The surface this nanobody covers on SsgA, a Streptomyces sporulation and cell division protein, is made of a short helix, the loop that follows it, and a neighbouring patch of hydrophobic strands edged by acidic loops.

Target sequence: MSPVTLEQPTGARLIADDDQELAVTVTLRYSSGDPFAVQLLFPAWISLDGKKVTWTFARALLEEGLDTPAGMGNVHIRPYGPAHTAVEFHSAEGMAMIRFDSVALHHFLRRTYRVTEPGREALGPSLDRGLASLLDGA

Starting nanobody: EVQLVESGGGLVQPGGSLTLSCAASGSTVSSNSMAWYRQAPGKKRELVAGINSRGDTGYADSVKGRFTISRDNAKNSVYLQMNSLRAEDTAVYYCAVLNAVTFRSSHWGQGTLVTVSS

All structures here are computed rather than measured, as is every verdict on whether a mutation strengthens, weakens or preserves binding. Numbering runs sequentially along each chain and follows no antibody scheme.

At the start, the binder's CDR2 lies along target residues A44 to G50, while F103 of its CDR3 sits among the target's L14, F42, I46, W55, A96 and I98. Below, mutated positions are always the binder's, and the residues they touch are the target's.

We begin with S to V at position 53 and G to M at position 58, both in CDR2. S53 hydrogen-bonds to the backbone of L48, and G58 grazes W45. The predicted effect on affinity is detrimental, so the starting design stays. No reliable pose emerges. Valine lacks serine's hydroxyl and methionine may crowd W45, but we cannot separate the two effects.

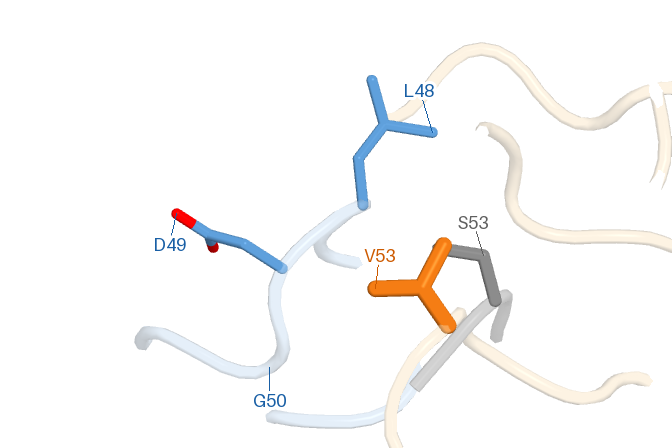
S to V at position 53 near L48, D49 and G50, with the old side chain gray, the new one orange and target residues blue. Each close-up shows one of several predicted models, with close polar atoms joined by dashes; some don't hold up in repeat predictions, and the text doesn't count them.

The next variant makes D to W at position 56 and T to V at position 57. D56 rests against W45, which T57 only brushes. Due to this pair, the modelled interaction is severely undermined. The binder cannot be placed with confidence, so no contacts explain the loss.

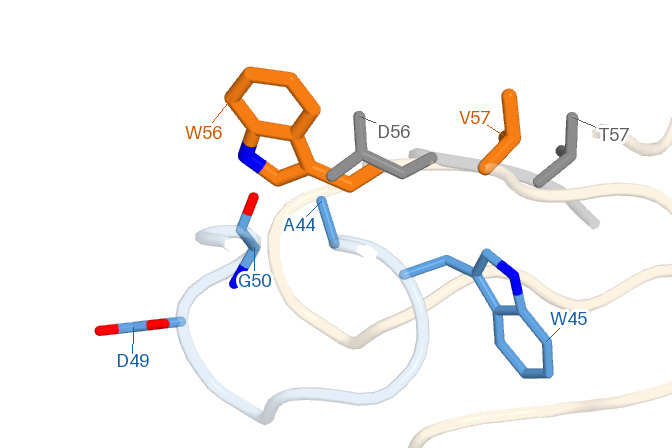
D to W at position 56 and T to V at position 57, with target A44, W45, D49 and G50.

Now take D to N at position 56 alone, again altering a neighbour of W45. Here is what it does to this binder: it lowers predicted affinity. The pose is uncertain. Asparagine keeps roughly the same shape, so it may give up a useful charge without adding any packing in return.

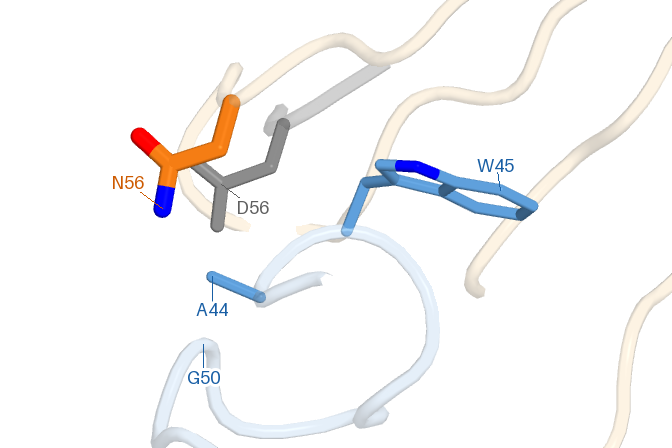
D to N at position 56, with target A44, W45 and G50.

Consider S to T at position 53, where serine bonds to the L48 backbone. What this does, basically, is boost predicted binding, and the variant becomes the best design so far. T53 keeps the hydrogen bonds and also packs against L48, although the binder's F103 loses touch with F42. Threonine probably helps by adding a methyl group while retaining the hydroxyl.

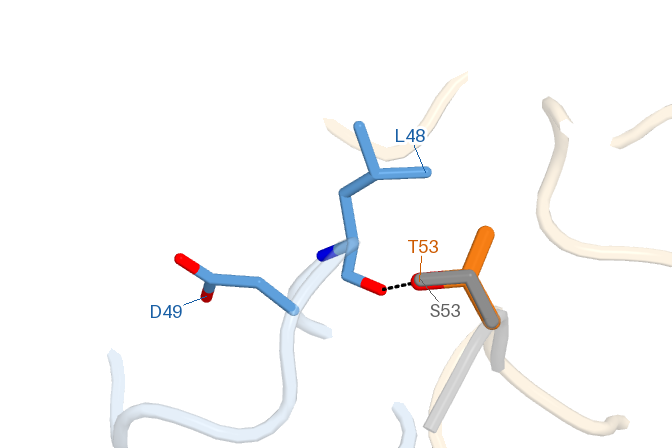
S to T at position 53, with target L48 and D49.

On that background come two CDR3 mutations, A to P at position 100 and F to L at position 103. A100 touches L48, while F103 lies against L14, I46 and A96. It would seem that the pair leaves computed affinity far lower, and it is dropped. No dependable pose results. Leucine may be too small for the hydrophobic patch, though this variant cannot assign blame.

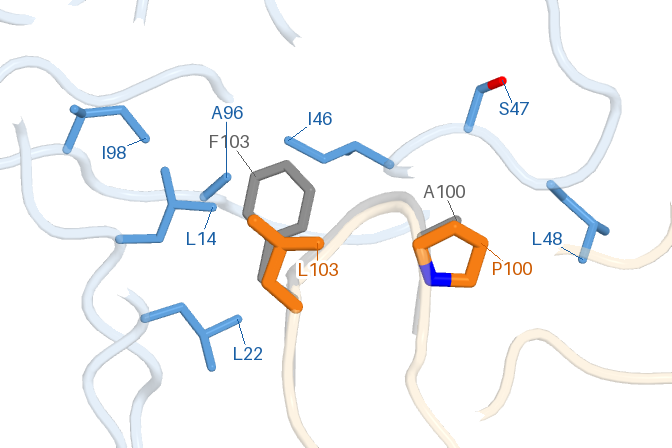
A to P at position 100 and F to L at position 103, with target residues including L14, I46, L48 and A96.

Next is G to P at position 58, where glycine lightly touches W45. The expected effect on affinity is strongly detrimental. There is no trustworthy pose to inspect, but proline restricts the backbone and removes its amide hydrogen, which could distort this end of CDR2.

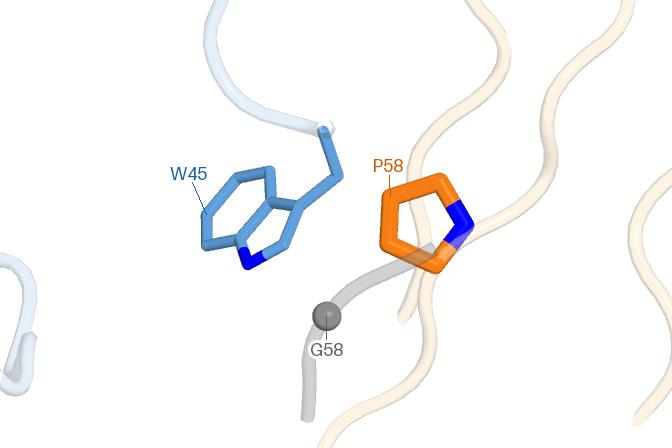
G to P at position 58, with target W45.

In CDR3, S to R at position 105 replaces a serine that just reaches Q20. Due to this mutation, the predicted interaction is badly undermined. The complex is too uncertain to show why, but acidic target residues nearby evidently do not guarantee that a positive charge will help.

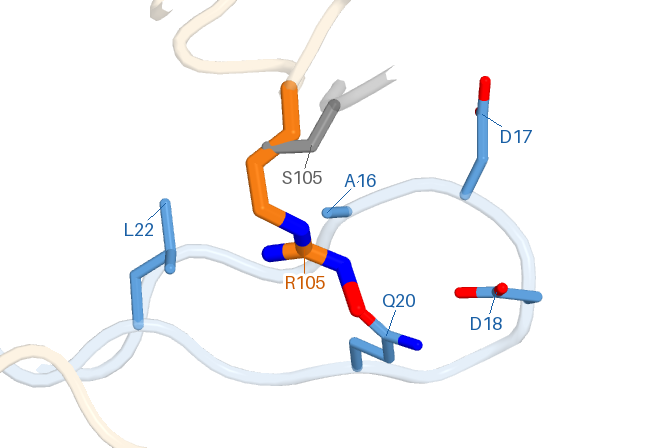
S to R at position 105, with target A16, D17, D18, Q20 and L22.

Back in CDR2, G to D at position 50 changes another glycine that skims W45. Here is what it does in the prediction: it lowers affinity sharply. No convincing pose is found. Plausibly, a carboxylate has neither room nor enough water beside the indole ring.

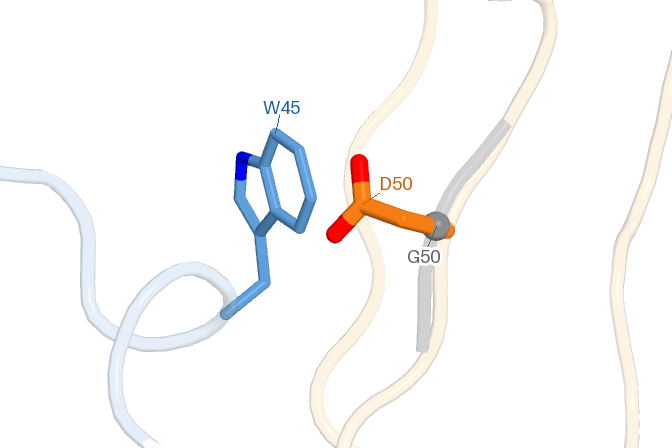
G to D at position 50, laid onto the earlier design's pose, with target W45.

Now combine R to A at position 54 with A to P at position 100. R54 leans on D49, and A100 on L48. What the pair does is boost modelled binding, and both mutations join T53 in the best design so far. A54 still touches D49, P100 meets S47 and L48, and the binder's framework K44 gains a hydrogen bond to the D18 backbone. Proline may steady CDR3, though neither mutation can claim the gain alone. Its acceptance here also casts suspicion on leucine at position 103 in the earlier pair.

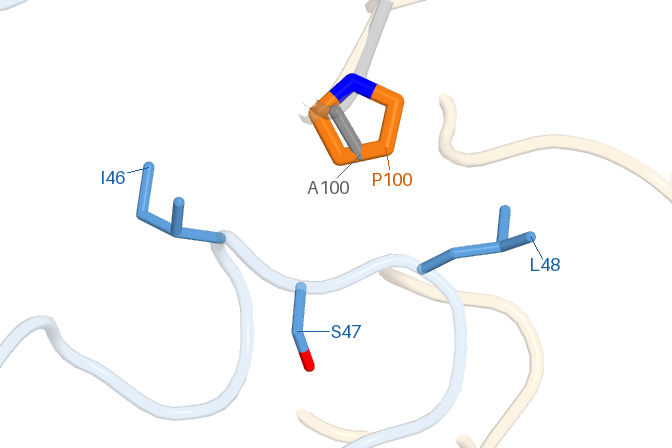
A to P at position 100, with target I46, S47 and L48.

The following variant has S to G at position 31, in CDR1, and V to F at position 101, in CDR3. S31 grazes L48, and V101 rests on E93. It would seem that these leave predicted affinity about where it was, so neither is kept. Both new residues have the same partners as before, while the binder's L98 loses contact with L22. The larger ring apparently finds little more to grip.

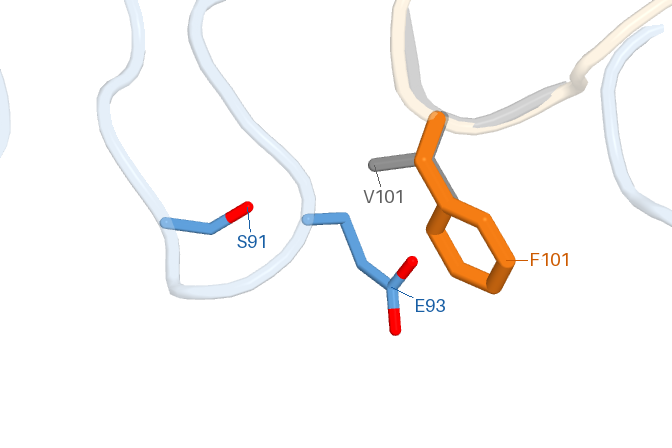
V to F at position 101, with target S91 and E93.

Take A to Q at position 54 with G to I at position 58. A54 contacts D49, and G58 is at the edge of W45. The computed effect on affinity is heavily detrimental. Q54 moves to the target's G50, I58 presses on L22 and W45, and the pose shifts. The binder's L47, D61 and N99 gain polar contacts with Q20, R13 and E93 respectively, but its Y37 loses L22 and its K44 loses D18 and E21. Bulk at position 58 may push the binder out of register, which new contacts need not repay.

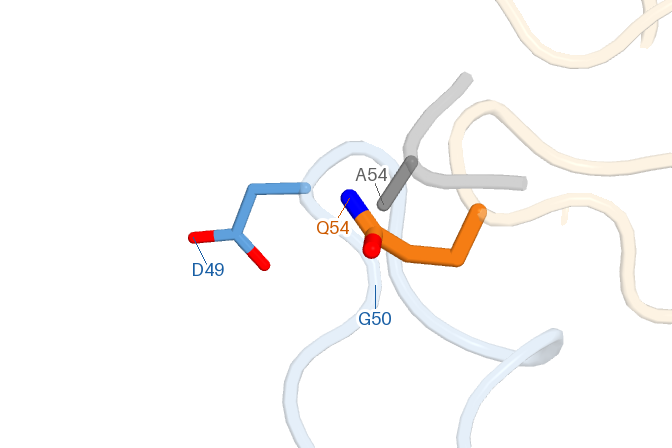
A to Q at position 54, with target D49 and G50.

Three mutations now come together: D to N at position 56, G to P at position 58 and F to L at position 103. D56 lies against A44 and W45, G58 brushes W45, and F103 meets L14 and A96. Due to this trio, the interaction is predicted to be greatly undermined. No pose is well supported. The first two each hurt alone, so this says little about the leucine.

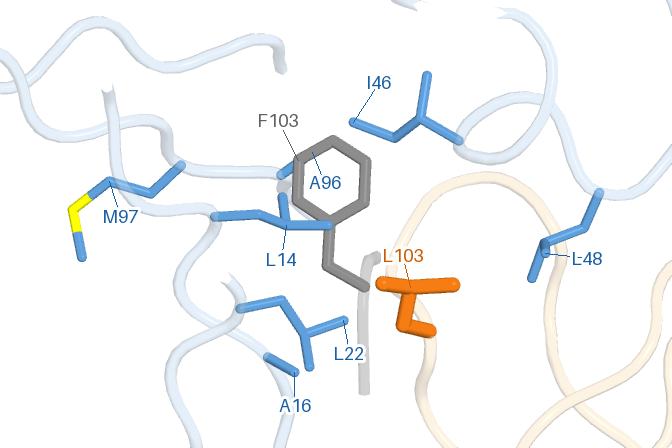
F to L at position 103, with target residues including L14, I46 and A96.

In CDR1, S to G at position 33 removes a side chain in slight contact with S47 and L48. Here is what that does: it lowers expected affinity. G33 retains only a faint touch on L48, and the binder loses its K44 bond to D18 and its L98 contact with L22. Glycine may leave a gap or loosen the loop.

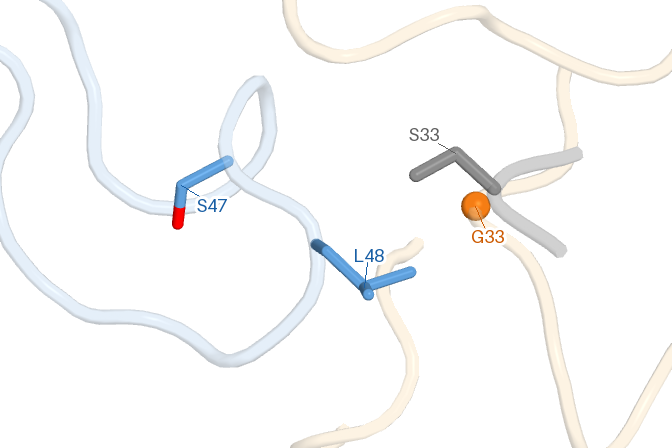
S to G at position 33, with target S47 and L48.

G to P at position 58 is also tried alone on the design carrying T53, A54 and P100, where the glycine still skims W45. What it does, basically, is reduce predicted binding steeply. Again no reliable pose appears, suggesting that the gains elsewhere cannot offset a proline here.

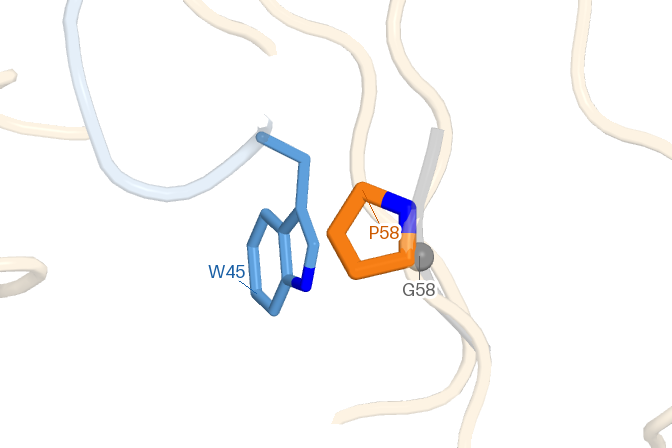
G to P at position 58, laid onto the earlier design's pose, with target W45.

Another variant brings N to Y at position 32, S to I at position 33 and D to Y at position 56. N32 grazes L48, S33 grazes S47 and L48, and D56 rests on A44 and W45. It would seem that these leave modelled affinity higher, and all three are kept. Y32 still hardly reaches L48, but I33 packs along W45, I46, S47 and L48, and Y56 covers the target's A44, W45 and G50. The binder's K44 gives up its salt bridge to E21, and P100 its contact with L48. Broader packing around the helix probably outweighs these losses and the missing aspartate charge, although no single mutation is isolated.

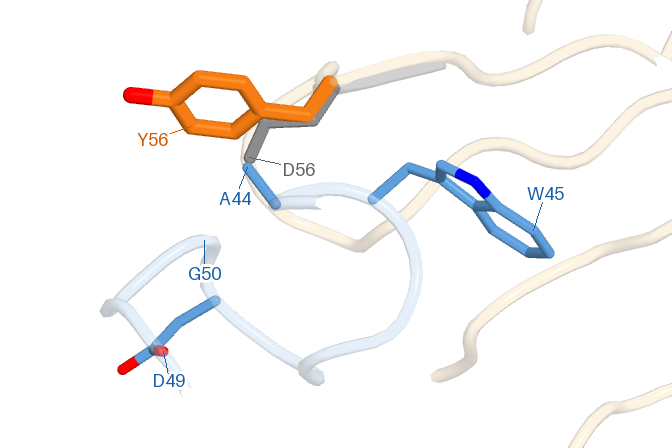
D to Y at position 56, with target A44, W45, D49 and G50.

This is the best design overall, carrying Y32, I33, T53, A54, Y56 and P100. It is predicted to bind far better than the start, with moderate confidence in the modelled interface.

Final sequence: EVQLVESGGGLVQPGGSLTLSCAASGSTVSSYIMAWYRQAPGKKRELVAGINTAGYTGYADSVKGRFTISRDNAKNSVYLQMNSLRAEDTAVYYCAVLNPVTFRSSHWGQGTLVTVSS

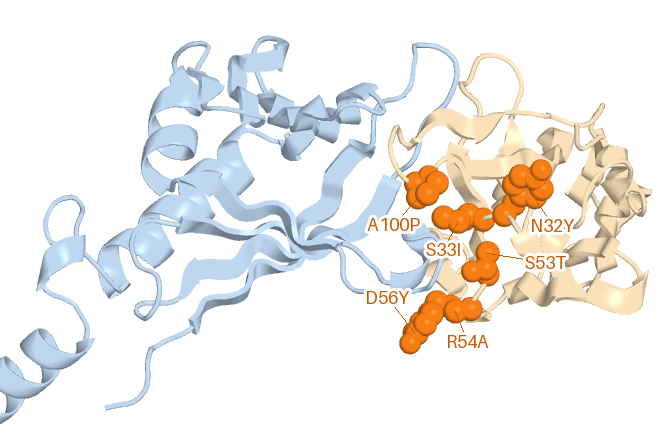
The whole final complex, with the target pale blue, the binder pale orange and side chains that differ from the start as orange spheres.

What, then, does SsgA want from a binder? The predictions favor close coverage of target residues A44 to G50. The binder's N52 and T53 supply small polar groups that bond to the backbone there, while hydrophobic I33 and aromatic Y56, favored as a set with Y32, supply packing. A54 and P100 are favored as a pair. The best model also keeps the binder's aromatic F103 on the hydrophobic patch, its R104 paired with the target's D17, and its framework against target residues D18 to L22.

The predictions argue against asparagine at binder position 56, glycine at 33, arginine at 105 and, less certainly, leucine at 103. Above all, they favor keeping the binder's glycines at 50 and 58 beside the target's W45, since every variant that replaces either one fares worse.